# Designing a nanobody against a rotifer fibronectin and ankyrin repeat protein

The target is fibronectin type 3 and ankyrin repeat domains 1, from Brachionus plicatilis, though this sequence may be only part of the protein.

Target: MIRPDPPVVGKVTHVTIDLDWSHVKKDSPYARLKFIVQELSNNNKREWGIIYSGFSTNKTIEGLDPSTEYTFRLCVIGINNERSEYSPSVTVRTTKEPLNGEAFHKAIMLDRRSELEQMLQSSIGHRLLQIPDKFGNLPLMIAIIRNNFE

The starting design is a 124-residue nanobody: QVQLVESGGSLVQPGGSLRLSCAASGRTDSIHAMGWFRQAPGKEREFVAAISLDIDYTNYADSAKGRFTLSRDNTKNTVYLQMNSLKPDDTAVYYCAASKRHVVSINDERYDYWGQGTQVTVSS

Predicted complex (target, then binder):
């Protein structure tokens, strides 16, 4: 079996990554290919988990962490159980967690200046300044209470 | 939140059989893989077997192949580990684990929920 090209990365969110490998089926004369898709462990860079085994040519990978790199590879199993070598890997990073008022208030409480700057530069940054916490305190009120004069 | 409760651990003679059960409760629609790990006294926790709840795929440790069978019921809330031809070195606490992600892996860090364990003892 010829080593396949890696999965193609599609839509990426903060918790999902779409993968597509239909190109492997288009390049094959065989109608019945089984695919194994693996994901590299973030803690043990030598351990690969199986995230898909079957006949489909795409998969949405769910339950991921925001702002996190994930690395994938695939192989094909053809007629007579012949297995290809694994594809080269592809690495993709999930997007940042969407901004919300609770995260903004926590960033003020914990004095996370870089994170605050990012939130304020977003398209919803001006609205974050107007979201009270569960006690009715606006972000400026929380900064004063915490004695942050920066 | 998912809770896992193991049962079926017991004292058994070498060559005997046991069937372990793991019942999941709570947000069980949020789990996509389940498996078994074990830890003998003085040893690190090791993989035994894991099954996907979404597709037909099961993986076994080499020490379990041919002797242990992992299965699930039709509701997908309970998995069973049938252990045959038990040996003294199968003596361990057996832990059920479940993952929010569809990943069948030998790596215990990929599992999000854990039971408290059930003791299996194989001695003459």
């Amino acid at each position: 079996m010829i080593r396949p090209d890696p999965p193609v990365v599609g839509k990426v969110t903060h918790v999902t990554i779409d993968l597509d490998w239909s190109h492997v089926k288009k390049d094959s004369p065989y109608a019945r290919l089984k695919f194994i898709v693996q994901e590299l462990s973030n803690n043990n860079k030598r351990e690969w988990g199986i995230i898909y085994s079957g006949f489909s040519t795409n998969k949405t990978i769910e339950g991921l962490d925001p702002s996190t790199e994930y690395t994938f590879r695939l192989c094909v199993i053809g007629i007579n159980n012949e297995r290809s070598e694994y594809s080269p890997s592809v690495t993709v990073r999930t997007t940042k967690e969407p901004l919300n008022g609770e995260a903004f208030h926590k960033a003020i409480m914990l004095d996370r200046r870089s994170e605050l700057e990012q939130m304020l530069q977003s398209s919803i940054g001006h609205r974050l300044l107007q979201i009270p916490d569960k006690f009715g305190n606006l972000p400026l009120m929380i900064a004063i209470i915490r004695n942050n004069f920066e | 939140q998912v809770q896992l409760v193991e049962s079926g651990g017991s004292l058994v003679q070498p060559g005997g059989s046991l069937r372990l059960s793991c019942a999941a409760s709570g947000r069980t629609d949020s789990i996509h893989a389940m498996g078994w790990f074990r830890q003998a006294p003085g040893k690190e926790r090791e993989f035994v077997a894991a099954i996907s709840l979404d597709i037909d795929y099961t993986n076994y440790a080499d020490s379990a192949k041919g002797r242990f069978t992992l299965s699930r019921d039709n509701t997908k809330n309970t998995v069973y580990l049938q252990m045959n031809s038990l040996k003294p070195d199968d003596t361990a606490v057996y832990y059920c684990a479940a993952s929010k992600r569809h990943v069948v892996s030998i790596n215990d860090e990929r599992y999000d929920y854990w039971g408290q364990g059930t003791q299996v003892t194989v001695s003459s």

Every structure and outcome here comes from computation, and none has been checked by experiment. Residues are numbered sequentially along each chain, without an antibody numbering scheme.

The nanobody sits against the target's strands and neighboring loops. Its CDR3 loop runs along target residues Gly49 to Ile51 and offers polar side chains to the target's Glu39, Ser41, Asn43 and Glu47. CDR2 rests on target Ile50 and Ser53. Each design below mutates the working design, meaning the best so far, and is compared with it.

1. Isoleucine 106 to asparagine and glutamate 109 to tyrosine, both in CDR3, are predicted to destabilize the complex. Ile106 only grazes target Glu47, but Glu109 hydrogen-bonds to target Ser41 and Asn43. The variant has no reliable pose, so its new contacts are unknown. A bulky ring may fit that polar loop poorly.

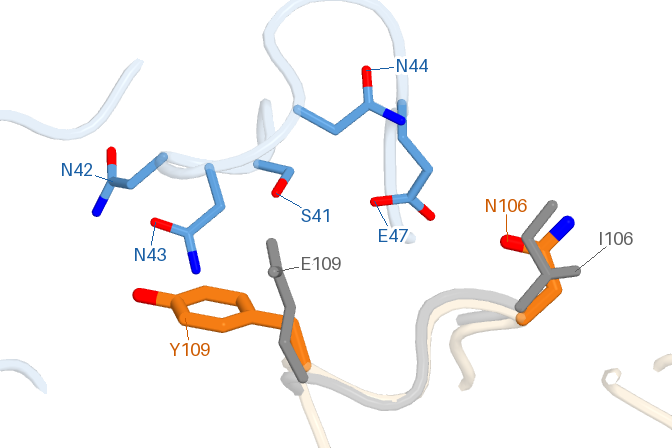
Glutamate 109 to tyrosine and isoleucine 106 to asparagine, overlaid on the earlier pose near target Ser41, Asn43 and Glu47, with old side chains gray, new ones orange and target residues blue. These views use one predicted model apiece and draw its polar contacts as dashes; the text goes by what most predictions agree on, which may be fewer bonds.

2. With isoleucine 106 to phenylalanine and arginine 110 to phenylalanine, the design is predicted to bind worse. Arg110, in CDR3, forms salt bridges with target Glu39 and Glu47 and hydrogen-bonds to the backbone of Glu39. Phenylalanine's side chain can do neither, which may be why no convincing pose emerges.

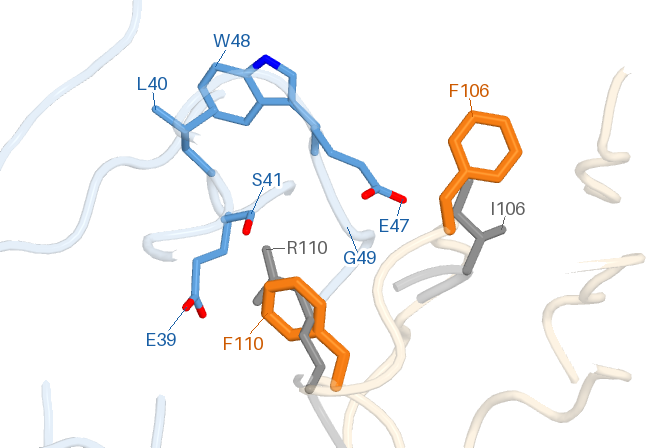
Arginine 110 and isoleucine 106 to phenylalanine, near target Glu39, Ser41 and Glu47.

3. Asparagine 107 to histidine, paired with arginine 110 to serine, is predicted to destabilize the complex. In CDR3, Asn107 hydrogen-bonds to target Ser41 and lies against Glu47. The new placement is uncertain, but serine is short and neutral, an unlikely substitute for arginine beside the target's glutamates.

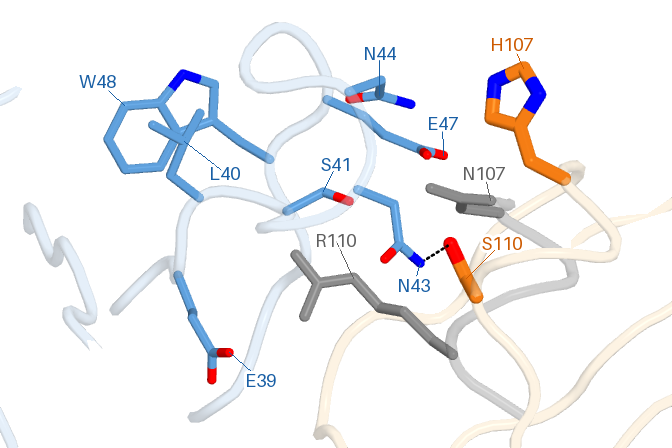
Arginine 110 to serine and asparagine 107 to histidine, near target Glu39, Ser41 and Glu47.

4. Isoleucine 55 to leucine in CDR2 and arginine 101 to proline in CDR3 give a design predicted to bind worse. Ile55 rests on target Ser53, while Arg101 makes a salt bridge with target Glu39 and a hydrogen bond to the backbone of Glu62. Proline removes the charge and constrains the loop, making it the likelier culprit, though the variant's pose is unresolved.

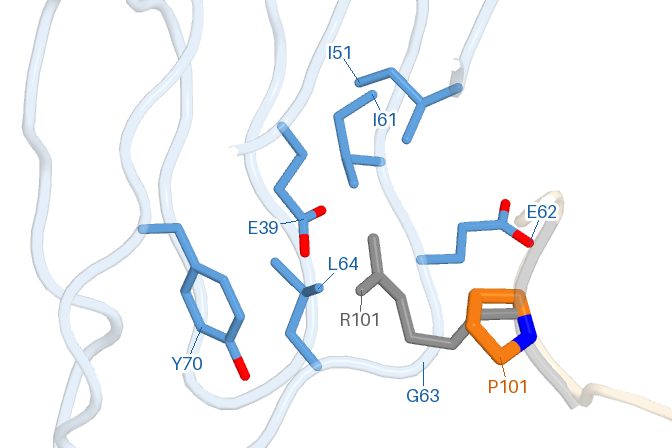
Arginine 101 to proline, overlaid on the earlier pose near target Glu39 and Glu62.

5. Combining arginine 101 to asparagine with arginine 110 to aspartate is predicted to destabilize the complex. Both arginines pair with target Glu39 in the working design. The variant finds no dependable pose, plausibly because those positive charges are gone and aspartate brings a negative one to an acidic patch.

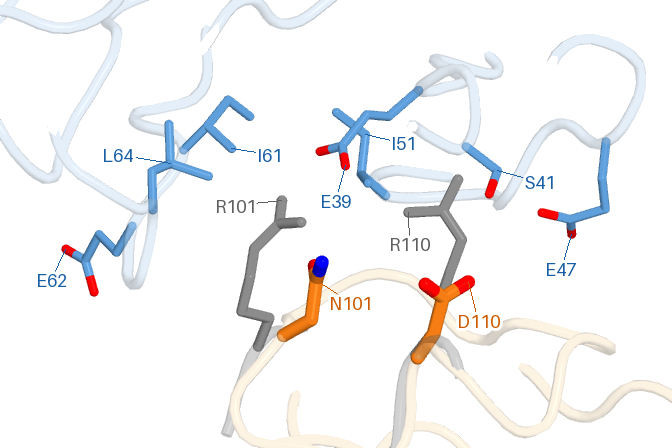
Arginine 110 to aspartate and arginine 101 to asparagine, overlaid on the earlier pose near target Glu39, Glu47 and Glu62.

6. After serine 105 to tyrosine and arginine 110 to tyrosine, the nanobody is predicted to bind worse. Ser105, in CDR3, hydrogen-bonds to target Glu47, which Arg110 also holds. Tyrosine has a hydroxyl, but it sits much farther out than serine's and lacks arginine's charge. Where the rings would settle is unclear.

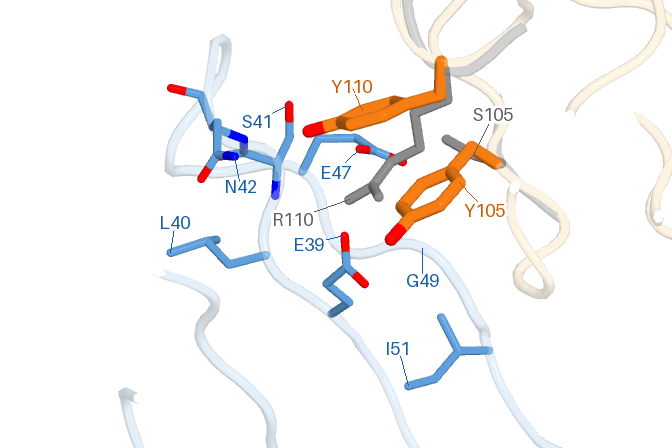
Arginine 110 and serine 105 to tyrosine, overlaid on the earlier pose near target Glu39, Ser41 and Glu47.

7. Serine 105 to valine with arginine 110 to aspartate is predicted to destabilize the complex. No trustworthy pose results. Valine has no hydroxyl to offer target Glu47, and aspartate would be expected to repel it.

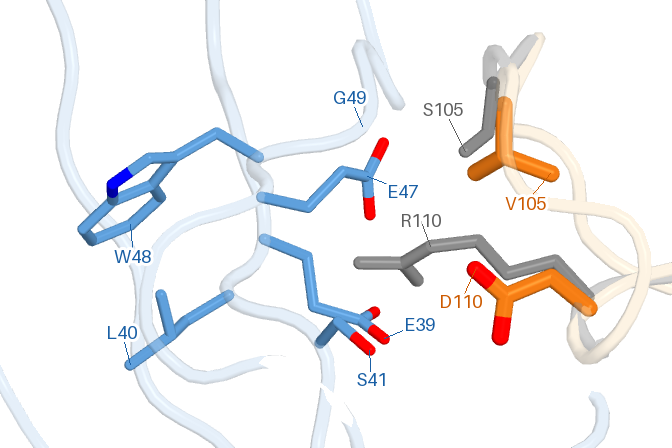
Arginine 110 to aspartate and serine 105 to valine, overlaid on the earlier pose near target Glu39 and Glu47.

8. The design carrying tyrosine 57 to tryptophan and valine 103 to tyrosine is predicted to bind worse. Tyr57 of CDR2 lies on target Ile50 and Ser53, and Val103 of CDR3 nestles against target Gly49 and Ile51. Both replacements are larger and may crowd the strand, although there is no firm pose to confirm this.

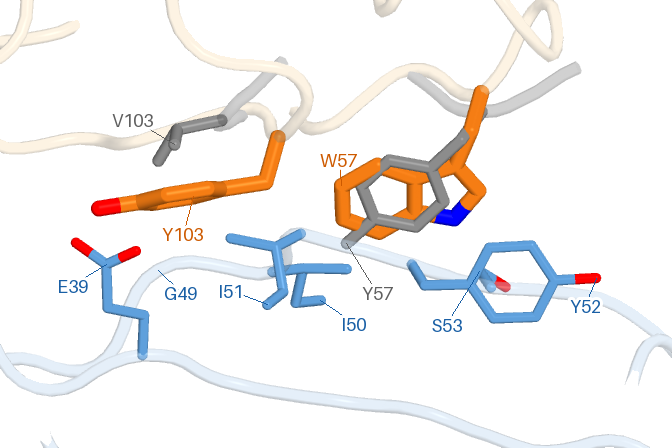
Valine 103 to tyrosine and tyrosine 57 to tryptophan, overlaid on the earlier pose along target Gly49 to Ser53.

9. Aspartate 29 to phenylalanine in CDR1 and histidine 102 to tyrosine in CDR3 are predicted to destabilize the complex. Asp29 has no lasting contact with the target, and His102 only brushes target Ile50, Ile51 and Lys59. Such light contacts do not explain the result, and the variant cannot be placed reliably.

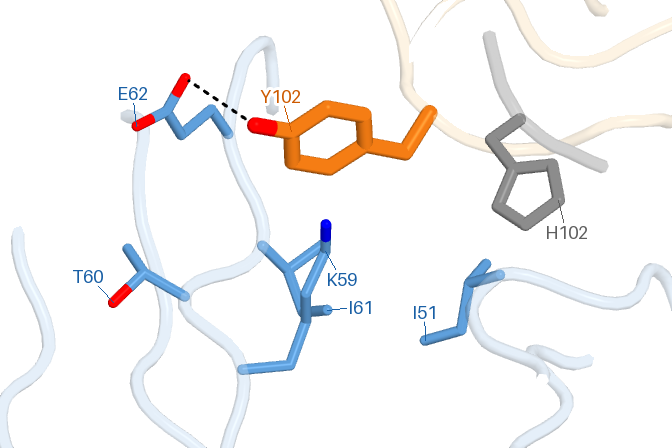
Histidine 102 to tyrosine, near target Ile51 and Lys59.

10. Tyrosine 57 to phenylalanine plus arginine 101 to threonine yields a nanobody predicted to bind worse. Phenylalanine keeps the ring that lies on target Ile50, whereas threonine cannot keep the salt bridge to target Glu39. That loss seems the more probable cause, but the pose is uncertain.

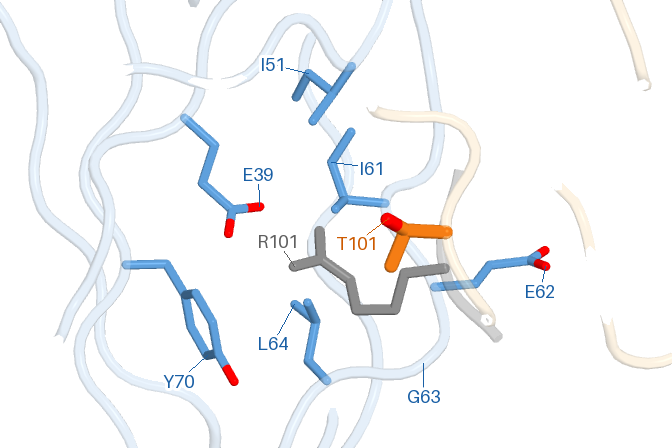
Arginine 101 to threonine, overlaid on the earlier pose near target Glu39 and Glu62.

11. Tyrosine 57 to phenylalanine, now with valine 104 to tyrosine, is predicted to destabilize the complex. Val104, in CDR3, makes a backbone-to-backbone hydrogen bond with target Ile50. Tyrosine could make it too, so its bulk or the missing hydroxyl at 57 may be responsible. No clear pose distinguishes these possibilities.

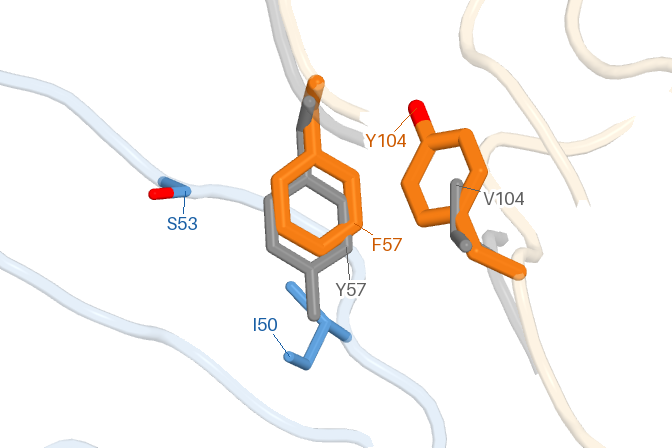
Tyrosine 57 to phenylalanine and valine 104 to tyrosine, overlaid on the earlier pose near target Ile50 and Ser53.

12. With histidine 102 to serine and aspartate 112 to asparagine, both in CDR3, the design is predicted to bind far better. Ser102 still skims target Ile50 and Ile51 but no longer reaches Lys59, and position 112 has no stable target contact before or after. These contacts do not account for the gain. A smaller residue may let the loop settle, or shedding a negative charge may suit this acidic site. This becomes the working design, with both mutations kept.

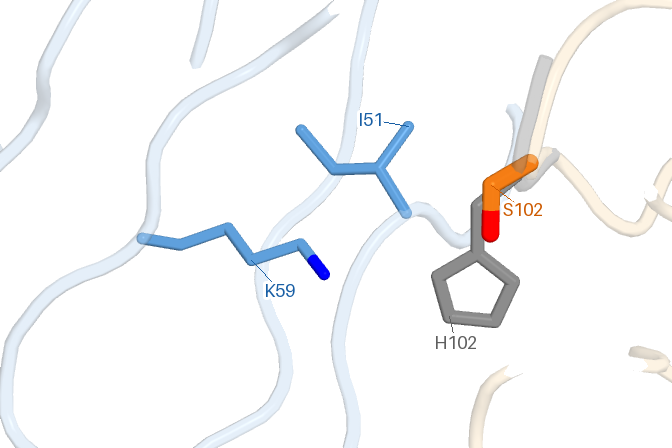
Histidine 102 to serine, near target Ile51 and Lys59.

13. Tyrosine 57 to arginine and asparagine 107 to phenylalanine are predicted to destabilize the complex greatly. In the working design, Tyr57 covers target Ile50 and Ser53, and Asn107 lies against target Glu47. The variant has no credible pose. Putting a charge by the isoleucine and a nonpolar ring by the glutamate may mismatch both spots.

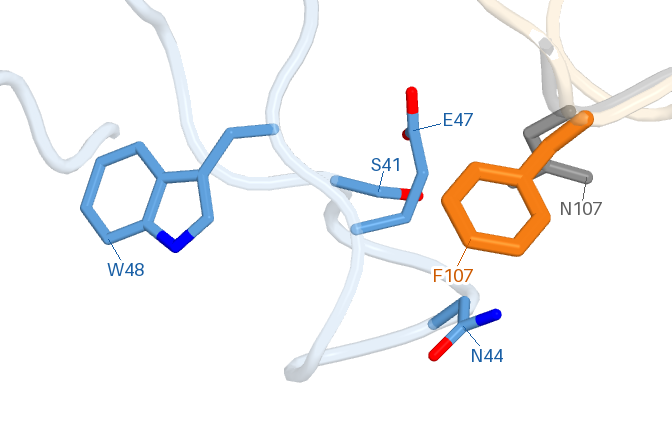
Asparagine 107 to phenylalanine, overlaid on the earlier pose near target Ser41, Asn44 and Glu47.

14. Mutating tyrosine 57 to asparagine and valine 103 to phenylalanine gives a design predicted to bind far worse. Asparagine offers target Ile50 little nonpolar surface, and phenylalanine may be too large for valine's place against target Gly49 and Ile51. The new arrangement remains undetermined.

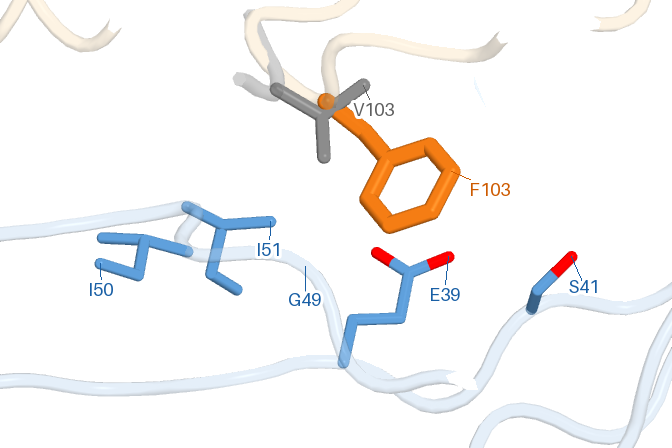
Valine 103 to phenylalanine, near target Gly49, Ile50 and Ile51.

15. Asparagine 107 to tyrosine with glutamate 109 to threonine is predicted to destabilize the complex severely. Tyr107 rests on target Glu47 as asparagine did, and Thr109 gains a hydrogen bond to Glu47, where Glu109 now only grazes target Asn43. However, the nanobody's Ser105 loses its hydrogen bond to Glu47, and Arg110 loses its salt bridge to the same residue. The new bond seems to come at the expense of more valuable ones.

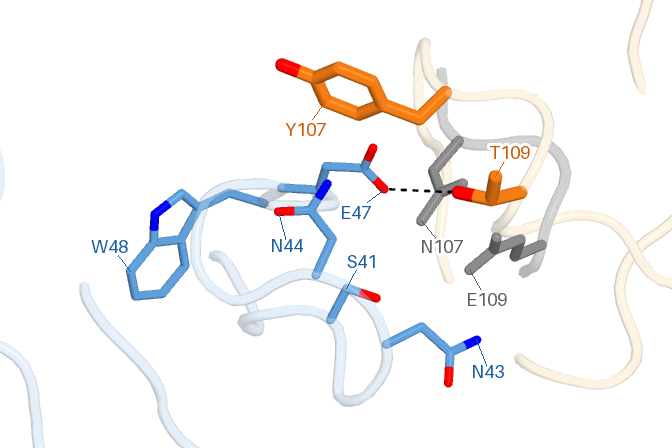
Asparagine 107 to tyrosine and glutamate 109 to threonine, near target Ser41, Asn43 and Glu47.

16. Aspartate 29 to phenylalanine and alanine 33 to valine, both in CDR1, are predicted to stabilize the complex. Neither position touches the target consistently, before or after, so the effect is presumably indirect, perhaps through loop shape or charge. Phe29 also appears in design 9, which hints that Tyr102 was the trouble there, although the backgrounds differ. Both mutations join the working design.

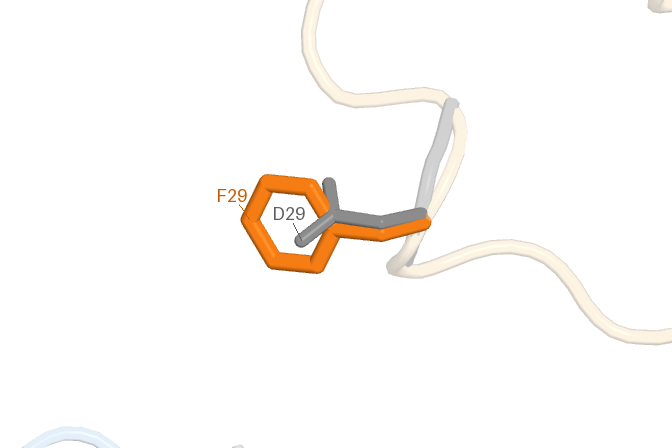
Aspartate 29 to phenylalanine, with the old binder overlaid on the new pose and no target residue close enough to draw.

17. With valine 103 to tyrosine and asparagine 107 to histidine, the nanobody is predicted to bind far worse. Asn107 now hydrogen-bonds to target Asn43 and Glu47 and lies against Lys45, while Val103 still fits against target Gly49 and Ile51. Rings may be too bulky for either place, though the variant gives no reliable pose.

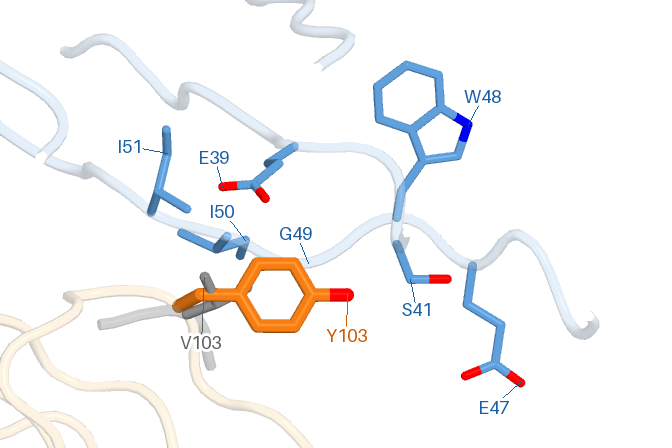
Valine 103 to tyrosine, near target Gly49, Ile50 and Ile51.

18. Isoleucine 55 to arginine and tyrosine 57 to leucine are predicted to destabilize the complex greatly. Ile55 rests on target Tyr52 in the working design, whereas Arg55 ends up near target Lys59, where the like charges probably repel. Leu57 keeps the contact with target Ile50 but loses Ser53.

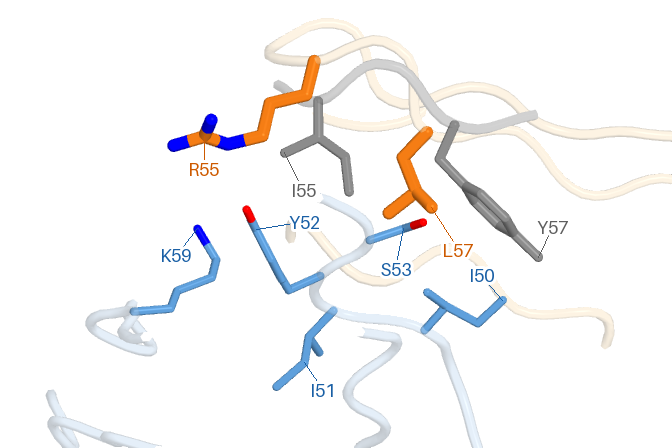
Tyrosine 57 to leucine and isoleucine 55 to arginine, near target Ile50, Tyr52, Ser53 and Lys59.

The best overall is design 16, which carries Phe29, Val33, Ser102 and Asn112. It is predicted to bind far better than the starting design, and its interface is modelled with confidence.

Final design: QVQLVESGGSLVQPGGSLRLSCAASGRTFSIHVMGWFRQAPGKEREFVAAISLDIDYTNYADSAKGRFTLSRDNTKNTVYLQMNSLKPDDTAVYYCAASKRSVVSINDERYNYWGQGTQVTVSS

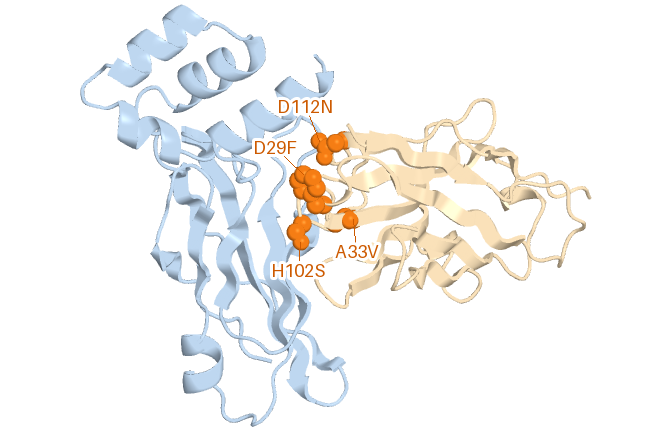
The final complex, with the target pale blue, the binder pale orange and the side chains that differ from the start as orange spheres.

What does this target want from a binder? Mutations always came in pairs, so preferences at single positions are inferences. The predictions favor arginines at binder positions 101 and 110, facing target Glu39 and, for Arg110, Glu47. They favor polar side chains without rings at Ser105, Asn107 and Glu109, which hydrogen-bond to target Glu47 and Asn43. Along the strand, they favor compact valines at 103 and 104, with the backbone of 104 bonded to target Ile50. Nearby, the binder's Tyr57 covers target Ile50 and Ser53, its Ile55 rests on target Tyr52, and its Lys100 lies against target Phe135.

The predictions argue against replacing either arginine, putting rings at binder positions 102 to 107, or bringing positive charge near target Lys59. They favor keeping the main contacts and making changes around them, such as a small serine at 102 with a neutral asparagine at 112, and the nonpolar pair Phe29 and Val33 in CDR1.